# Designing an antibody Fv against a Paenibacillus LytTr DNA-binding domain-containing protein

Target sequence: MKLLTVKMHGRTGEDSDFVLLDLINEVNAIDLWDRTKNSSSVLAFHTARGSYLALTTLSDIAKAWEQYGFTLVGKDIVINQNRVDNIKAIDNNGSVVTFVDGMHCNVKKQI

Starting Fv, numbered sequentially along each chain: VH: QVQLVQSGGGVVQPRRSLRLSCAASGFTFSDYNMHWVRQAPGKGLEWVAVITFSRGRKYYADSVKGRFTVSRDNSKNTLYLQMNSLRAEDTSVYYCARVMLIKTGRFYRLGPLDTWGQGTLVTVSS VL: QPVLTQPPSASGSPGQRVTISCSGSSSDIERAFINWYQQLPGTAPKLLIYSNNQRPSGVPDRFSGSKSGTSASLAISGLQSEDEAVYYCAALEYDGVWISVFGGGTKLTVL

In silico complex, binder last:
């Protein structure tokens, strides 16, 4: 199932800026793009091929896609659990989550 | 400064073994995926193997699978390539290389091979 | 194993602009990040361009990269004699993990 998105970076103003993104098979994690009060409806979809933007909310994505492993962690990130390769605890600040495609991120919650 | 220094090459007969070493400095070695890439004389670059920083997963080109083993020792900041059952077509300069990490916010995706060792010649000849 | 096609050679005179093409199978290169490596005679490859058009520190701005659809290009302006080298395009390919796949290389001669 695909979602129409736009590239976060490297936009040229052309049709190639838009990508039909395969959430289940490509997207590792989803968080807020911008921390302003208007940014709660613009999400960043993170993949090994870059990051993409769409107009939606974390609660809508987590609710709609829960059966496919999209899990809200804390208040600020949705993790695609079916794409997690490894979780390693770090110090007292949380975890490093590594995805099957080699992308990784830090999550403030130990999981 | 980020540096990869290689050793262990030479001339060896077919069906023999050789181990290459790649010593890293100037960065946190244990945080990076590492690759081996080879180049036959007068030819282009051929990817050989990768070892991941997370759980040390190992992947190989079909041409070397079952014969070569990549490994790392994070306490020594050293990457290894064990080459067994060597063939004449394995004659190449072997490079180790580090995968660049490209940051977007809290996320790191895999980028290009940003740092290369100087290369080590392996000649397989009777 | 190369899925990226480059011309085997290119040439130009000092001060001129030369371009080196890189094309791949359709959907792979369309969404891939293309990297470029320079290999001077008798030396290891050196990263020249990454993520289609980004220059690492220390690479002169006369080197530029671009990508449109399934084609990528390296441009070298103000050609100098020390630019005589073999140039490789590369992309990440997924085969259980992301690996580097290299083009066949383009030997640039400075006339």
């Amino acid at each position: 199932m695909k979602l129409l998105t736009v590239k976060m970076h490297g936009r040229t103003g052309e049709d190639s800026d838009f990508v039909l993104l395969d959430l289940i098979n490509e997207v590792n994690a989803i968080d807020l793009w911008d921390r302003t009060k208007n940014s709660s409806s613009v999400l960043a979809f993170h993949t090994a091929r870059g990051s993409y933007l769409a107009l939606t909310t974390l609660s809508d994505i987590a609710k709609a896609w829960e059966q496919y492993g999209f899990t809200l962690v804390g208040k600020d990130i949705v993790i695609n659990q079916n794409r997690v390769d490894n979780i390693k605890a770090i110090d007292n600040n949380g975890s490093v989550v590594t995805f099957v495609d080699g992308m990784h991120c830090n999550v403030k919650k130990q999981i | 400064q980020v540096q990869l220094v290689q050793s262990g090459g030479g001339v060896v007969q077919p069906r023999r073994s050789l181990r290459l070493s790649c010593a890293a400095s100037g960065f946190t070695f244990s945080d990076y995926n590492m690759h081996w890439v080879r180049q036959a004389p007068g030819k282009g670059l051929e990817w050989v193997a990768v070892i991941t920083f997370s759980r040390g997963r190992k992947y190989y080109a079909d041409s070397v699978k079952g014969r070569f083993t990549v490994s790392r020792d994070n306490s020594k900041n050293t990457l290894y390539l064990q080459m067994n059952s060597l063939r004449a077509e394995d004659t190449s300069v072997y490079y180790c290389a580090r995968v660049m990490l490209i940051k977007t916010g809290r996320f790191y995706r895999l980028g290009p091979l940003d740092t290369w060792g100087q290369g080590t010649l392996v000649t397989v000849s009777s | 194993q190369p899925v990226l096609t480059q011309p085997p050679s290119a040439s130009g005179s000092p001060g001129q602009r030369v371009t080196i093409s890189c094309s791949g199978s359709s959907s792979d290169i369309e969404r891939a990040f293309i990297n470029w490596y320079q290999q001077l005679p008798g030396t290891a490859p050196k990263l020249l361009i990454y993520s289609n058009n980004q220059r690492p520190s220390g690479v002169p701005d006369r080197f530029s990269g671009s990508k449109s659809g399934t084609s990528a290009s390296l441009a070298i302006s103000g050609l100098q004699s020390e630019d005589e080298a073999v140039y490789y395009c590369a992309a990440l390919e997924y085969d259980g993990v992301w690996i580097s796949v290299f083009g066949g290389g383009t030997k640039l001669t400075v006339l």

All structures and mutation effects here are computed predictions, not measurements.

## VH F53L with VL S51E, V97I and W98K

VH Phe53 rests against target His104, and VL Trp98 against target Ala48, Arg49 and Asp101. VL Ser51 and Val97 make no stable contacts.

The variant is predicted to bind more tightly and becomes the current lead. Its new side chains hardly touch the target, though VH Arg109 now meets target Gly50. The contacts don't explain the gain.

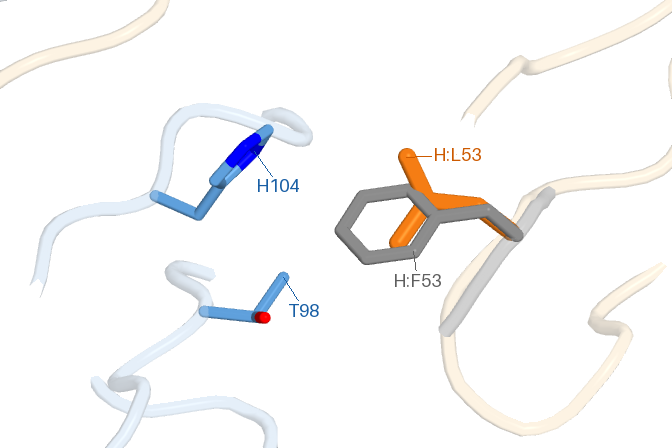
VH F53L near target Thr98 and His104, with the old side chain gray, the new one orange and target residues blue. Here and below, any dashes link polar atoms that lie close in one sampled model; the discussion ignores those that don't recur across predictions.

## VH T104H with VL F33W

VH Thr104, in CDR-H3, touches target Met8. VL Phe33, in CDR-L1, lies against target Arg49.

The pair is predicted to impair binding and is dropped. The histidine contacts target His9, and the tryptophan adds a hydrogen bond to the Arg49 backbone. Neither obviously accounts for the loss.

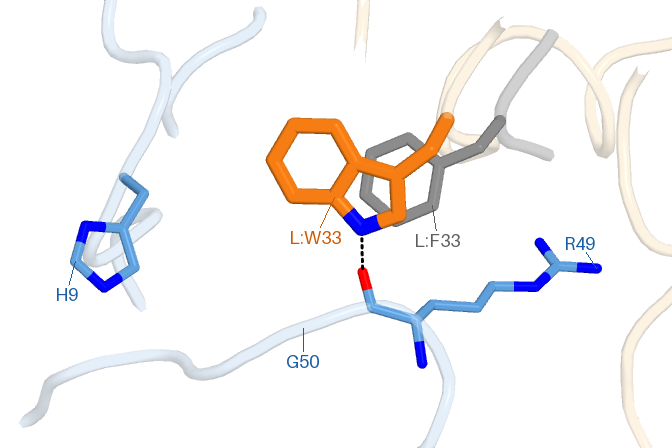
VL F33W beside target His9, Arg49 and Gly50.

## VH F107I with VL F33W

VH Phe107 fills a largely hydrophobic patch formed by target Ala29, His46, Ile77, Met103 and Cys105, while VL Phe33 touches target Arg49.

Predicted binding is about unchanged, so the current lead stays. The Fv shifts, and the tryptophan spreads across the target and hydrogen-bonds to its His9. Meanwhile, the isoleucine misses Ala29 and Ile77, and VH Arg106 loses its salt bridge to target Asp31. Gains and losses may cancel.

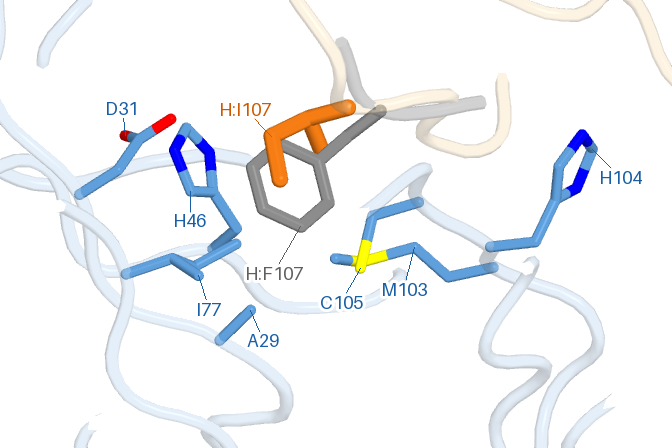
VH F107I among target Ala29, His46, Ile77, Met103 and Cys105.

## VH Y108R and R109P

VH Tyr108 lies against target His104, and their backbones hydrogen-bond. VH Arg109 touches target Gly50.

This variant is predicted to bind far more weakly and is discarded. It has no reliable docking position. Proline may distort the loop beside that backbone pairing, though losing the aromatic ring could also matter.

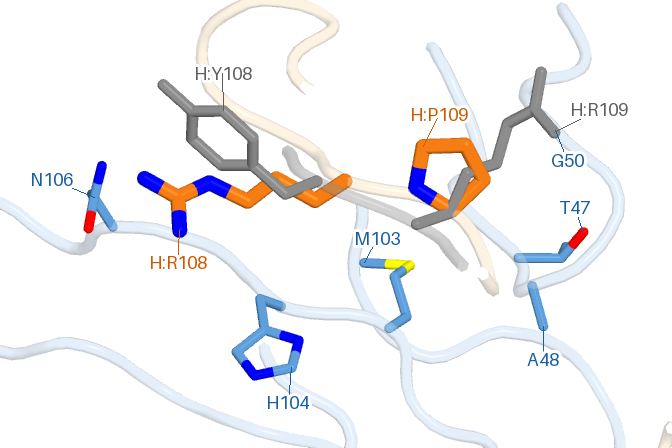
VH Y108R and R109P near target Gly50, Met103 and His104.

## VH Y108S with VL R31Q, F33R and Y94F

VH Tyr108 pairs with target His104, and VL Arg31 forms a salt bridge with target Glu26. VL Arg31, Phe33 and Tyr94 all lie near target Arg49.

The set is predicted to impair binding severely and is dropped. The model cannot place the Fv confidently. Losing aromatic packing and a salt bridge together is a plausible cause.

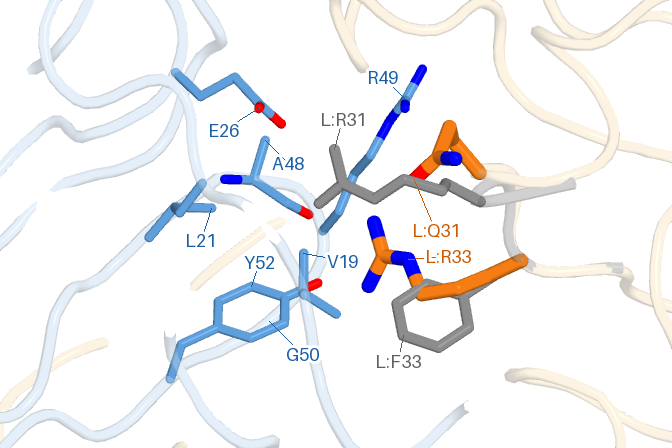
VL R31Q and F33R, laid onto the earlier design's pose, near target Glu26 and Arg49.

## VH T104H and F107I

VH Thr104 touches target Met8, and VH Phe107 occupies the patch around target Ile77.

Together these mutations are predicted to improve binding, and the variant becomes the current lead. The Fv shifts. VH His104 now nestles against target Met8, Trp33 and His46, hydrogen-bonding to Asp31 and the Trp33 backbone. VH Ile107 keeps target His46, Ile77 and Cys105 covered, and VH Asn33 reaches the backbone of target Asp101. The smaller isoleucine probably lets the histidine settle into a site it missed alongside phenylalanine.

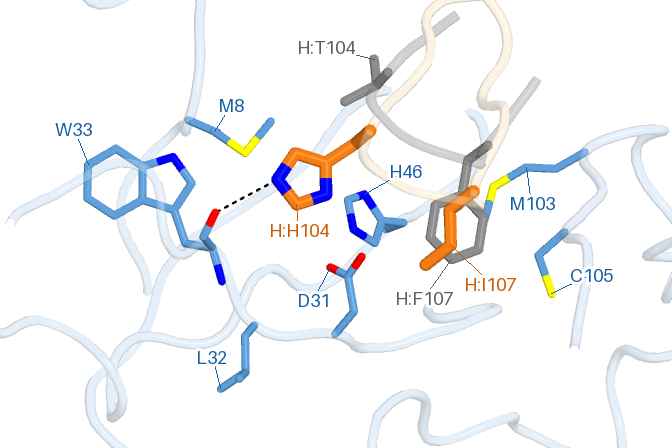
VH F107I and T104H near target Met8, Asp31, Trp33 and His46.

## VH R109K

In the current lead, VH Arg109 hydrogen-bonds to target Ser51 and leans on Met103.

Although it keeps the charge, lysine is predicted to impair binding sharply and is not kept. It only grazes target His9, Ser51 and Met103, and several CDR-H2 contacts disappear. Arginine's reach and flat, hydrogen-bonding guanidinium group seem to matter beyond charge.

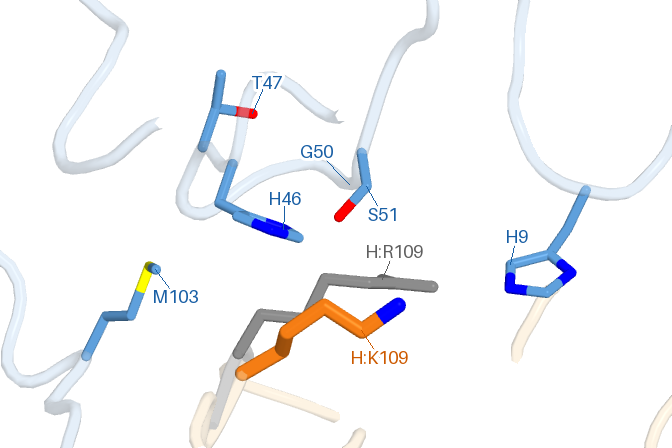
VH R109K near target His9, Ser51 and Met103.

## VH R109N

This mutation replaces the same arginine, next to target Ser51 and Met103, with a short, neutral amide.

The variant is predicted to bind much more weakly, so arginine stays. No dependable complex emerges. Asparagine can hydrogen-bond but is probably too short, consistent with the lysine result.

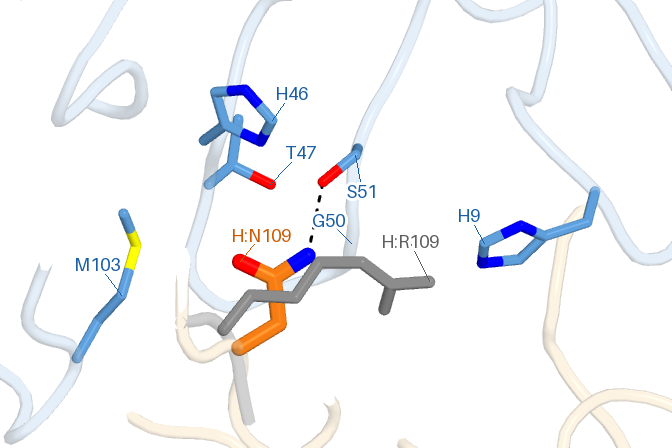
VH R109N near target His9, Ser51 and Met103.

## VH R106E, I107N and R109S with VL I97N

VH Arg106 forms a salt bridge with target Asp76 and backbone hydrogen bonds with target Asn106. VH Ile107 covers the hydrophobic patch, VH Arg109 meets target Ser51, and VL Ile97 touches target Asp101.

These mutations are predicted to impair binding greatly and are dropped. The binding mode is uncertain. Likely liabilities include an acid facing Asp76, a polar group in the patch and the missing Arg109.

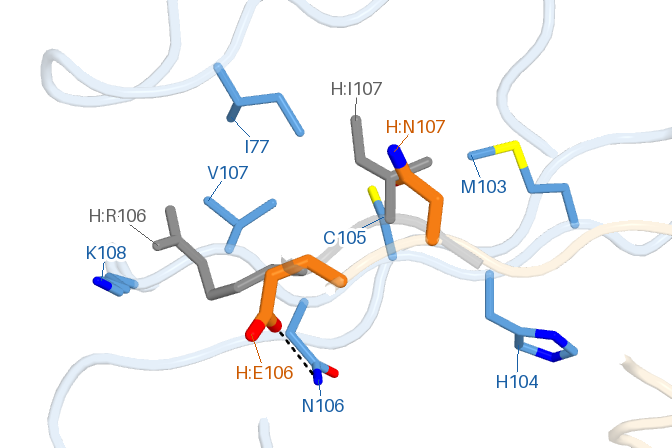
VH R106E and I107N near target Ile77, Cys105 and Asn106.

## VH L53Y, R57L and Y108W with VL E51N

In CDR-H2, Leu53 contacts target Thr98, Gly102 and His104, and Arg57 forms a salt bridge with target Asp85. VH Tyr108 pairs with target His104, while VL Glu51 brushes target His9 and Gly10.

Far weaker binding is predicted, and the current lead stands. No trustworthy pose is found. Leucine cannot keep the salt bridge, and the larger rings may crowd target His104.

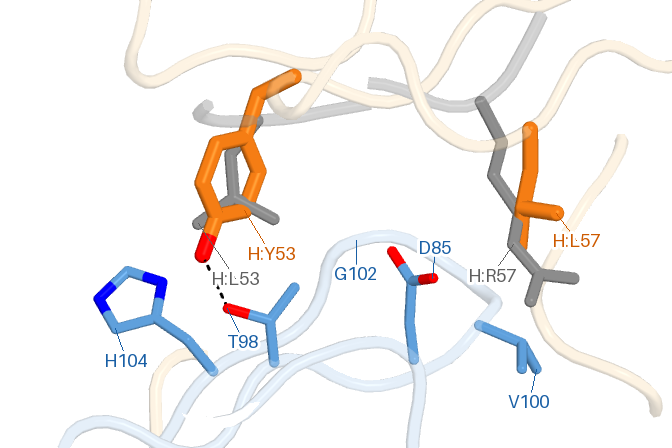
VH L53Y and R57L near target Asp85, Thr98 and His104.

## VH N33D, L53F and I107F with VL G96D

VH Asn33 hydrogen-bonds to the backbone of target Asp101, which VL Gly96 skims. VH Leu53 lies over target Gly102, and VH Ile107 sits in the patch.

The combination is predicted to bind far more weakly and is discarded. The Fv shifts, VH Asp33 loses contact, and VH His104 loses its bond to target Asp31. Phe107 touches more of the patch but may displace the histidine. Target Asp101 may also repel the new acids.

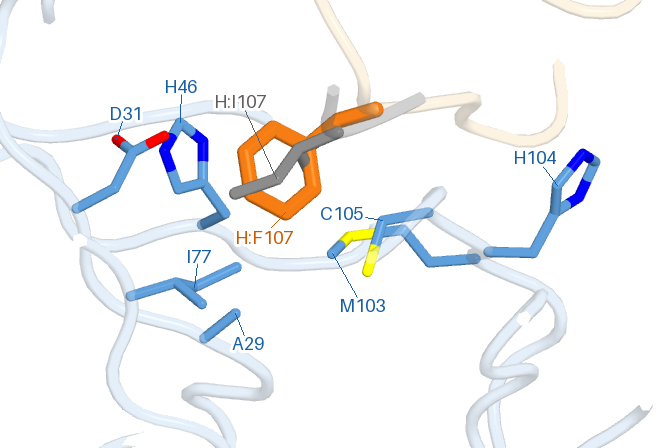
VH I107F among target Ala29, Asp31, His46, Ile77 and Met103.

## VH R106N, Y108A, R109Q and L110Y

These CDR-H3 residues engage target Asp76, His104, Ser51 and the Asp101–Met103 stretch, respectively.

Replacing them is predicted to impair binding heavily, so none of the changes is kept. The Fv finds no convincing position, probably because so much of its central loop's grip goes at once.

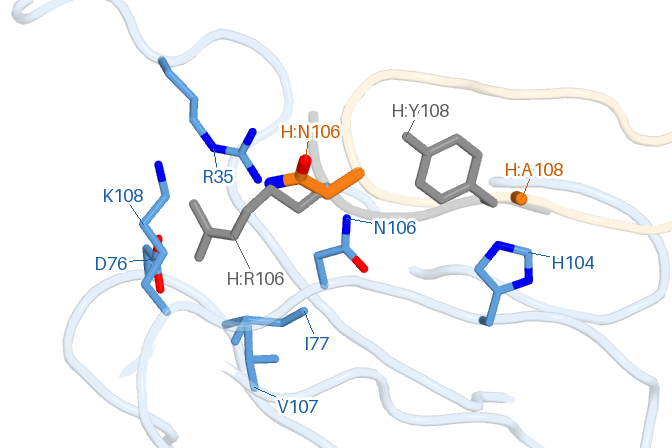
VH R106N and Y108A near target Asp76, His104 and Asn106.

## VH L53H, H104S and R109N with VL E51D

VH Leu53 covers target Gly102, VH His104 bonds to target Asp31, and VH Arg109 bonds to target Ser51. VL Glu51 lightly touches target His9.

The variant is predicted to bind much more weakly and is dropped. Its placement is unresolved. R109N was very damaging alone, so this says little about the other mutations.

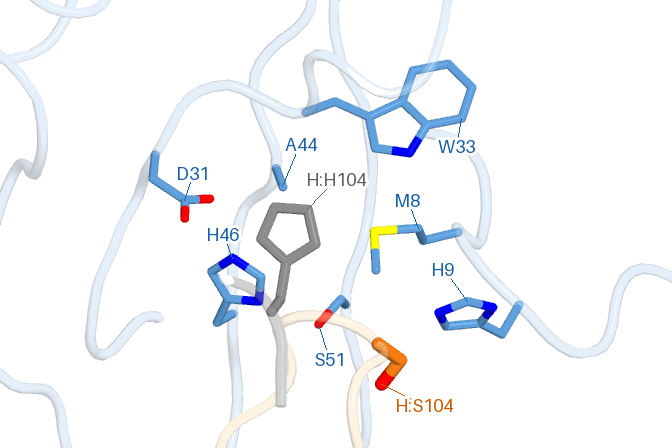
VH H104S, laid onto the earlier design's pose, near target Met8, Asp31 and Trp33.

## VH Y108L and R109Y

VH Tyr108 rests on target His104, and VH Arg109 meets target Ser51 and Met103.

A large loss of binding is predicted, leaving the current lead in place. The complex cannot be modelled with confidence. Bulk alone apparently does not replace arginine, though the leucine may share the blame.

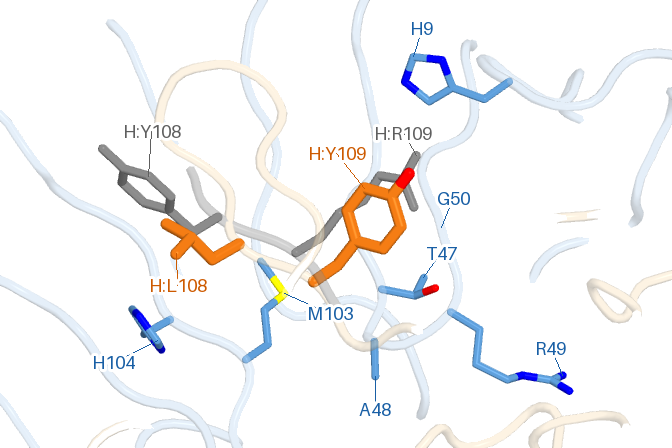
VH R109Y and Y108L near target His9, Met103 and His104.

## VL F33W

In the current lead, VL Phe33 lies across target Lys7, His9, Arg49 and Gly50.

Tryptophan is predicted to improve binding, making this variant the current lead. It keeps those contacts, reaches target Tyr52 and hydrogen-bonds to His9, including its backbone. VH Arg109 loses its bond to target Ser51, while the VL Gly69 backbone gains one to target Glu14. The indole's larger face and NH donor likely explain the gain. Earlier variants with this tryptophan lacked either VH His104 or Ile107, suggesting that the mutations work together.

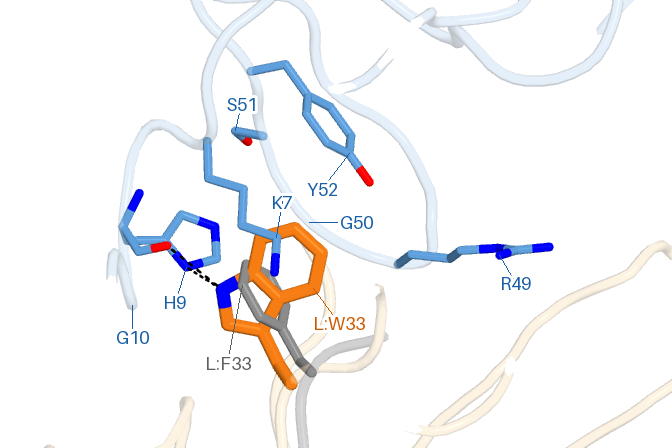
VL F33W among target Lys7, His9, Arg49, Gly50 and Tyr52.

## VH N33T, T52V, H104T and L110N

VH Asn33, Thr52 and Leu110 gather around the target's Asp101–Gly102 turn. VH His104 bonds to target Asp31 and Trp33.

The variant is predicted to bind far more weakly and is discarded. The Fv shifts, VH Thr33 and Val52 lose contact, and Asn110 barely reaches the turn. Thr104 touches target Met8 and His46 without the histidine's hydrogen bonds. Both sites probably contribute to the loss.

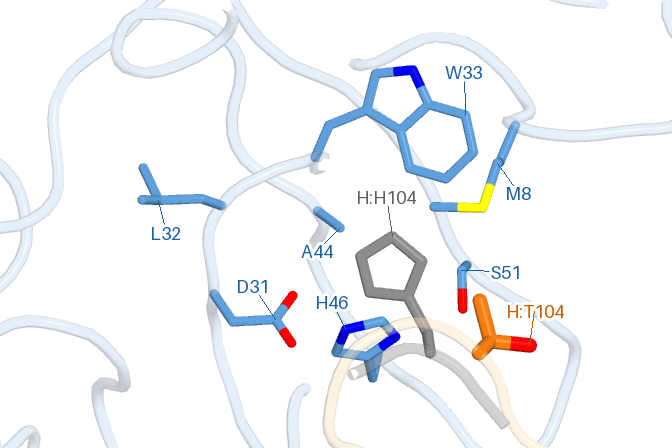
VH H104T near target Met8, Asp31, Trp33 and His46.

## VH T52A and Y59K

In CDR-H2, Thr52 touches target Gly102, and Tyr59 hydrogen-bonds to the backbone of target Val100.

The pair is predicted to impair binding and is not kept. Alanine only brushes Val100, and lysine makes no lasting contact, which likely loosens the hold on this turn.

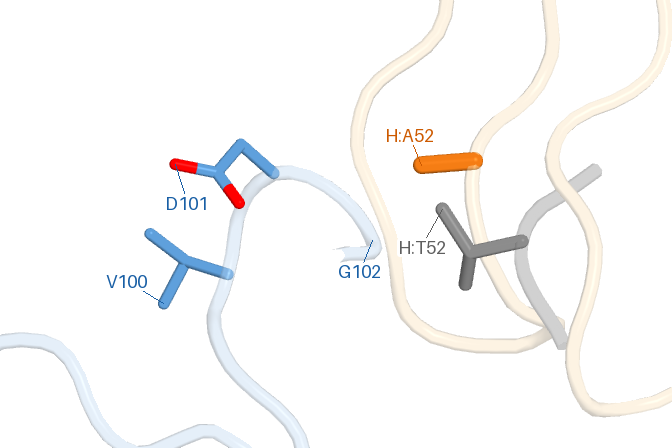
VH T52A near target Val100, Asp101 and Gly102.

## The best design and what the target favors

The best design carries VH F53L, T104H and F107I with VL F33W, S51E, V97I and W98K. It is predicted to bind far more tightly than the starting Fv, with a confidently modelled interface.

Its sequence: VH: QVQLVQSGGGVVQPRRSLRLSCAASGFTFSDYNMHWVRQAPGKGLEWVAVITLSRGRKYYADSVKGRFTVSRDNSKNTLYLQMNSLRAEDTSVYYCARVMLIKHGRIYRLGPLDTWGQGTLVTVSS VL: QPVLTQPPSASGSPGQRVTISCSGSSSDIERAWINWYQQLPGTAPKLLIYENNQRPSGVPDRFSGSKSGTSASLAISGLQSEDEAVYYCAALEYDGIKISVFGGGTKLTVL

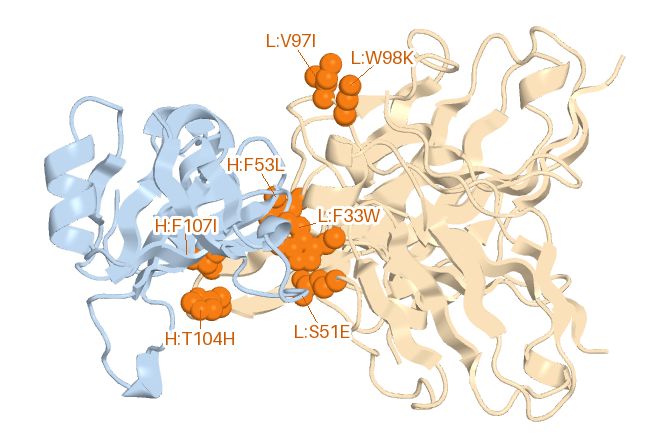
The whole final complex, with the target pale blue, the Fv pale orange and side chains that differ from the start as orange spheres.

The predictions favor a CDR-H3 whose backbone pairs with the target strand at His104 and Asn106. Within that loop, they favor histidine at VH 104, bonding to target Asp31 and Trp33, together with a compact hydrophobic isoleucine at VH 107. Arginine at VH 109, by target His9 and Met103, has the clearest support, since even lysine fares badly. With that loop in place, tryptophan at VL 33 suits the surface between target His9 and Arg49.

Other preferences rest on grouped mutations and are less certain. They include VH Tyr108 against target His104, and VH Arg57 and Arg106 opposite target Asp85 and Asp76. Around the target's Val100–Gly102 turn, VH Asn33 and Tyr59 supply hydrogen bonds, while Thr52, Leu53 and Leu110 supply close packing.

The predictions argue against replacing VH Arg109 and, more tentatively, against putting acids near target Asp76 or Asp101, or combining VH His104 with a bulky Phe107.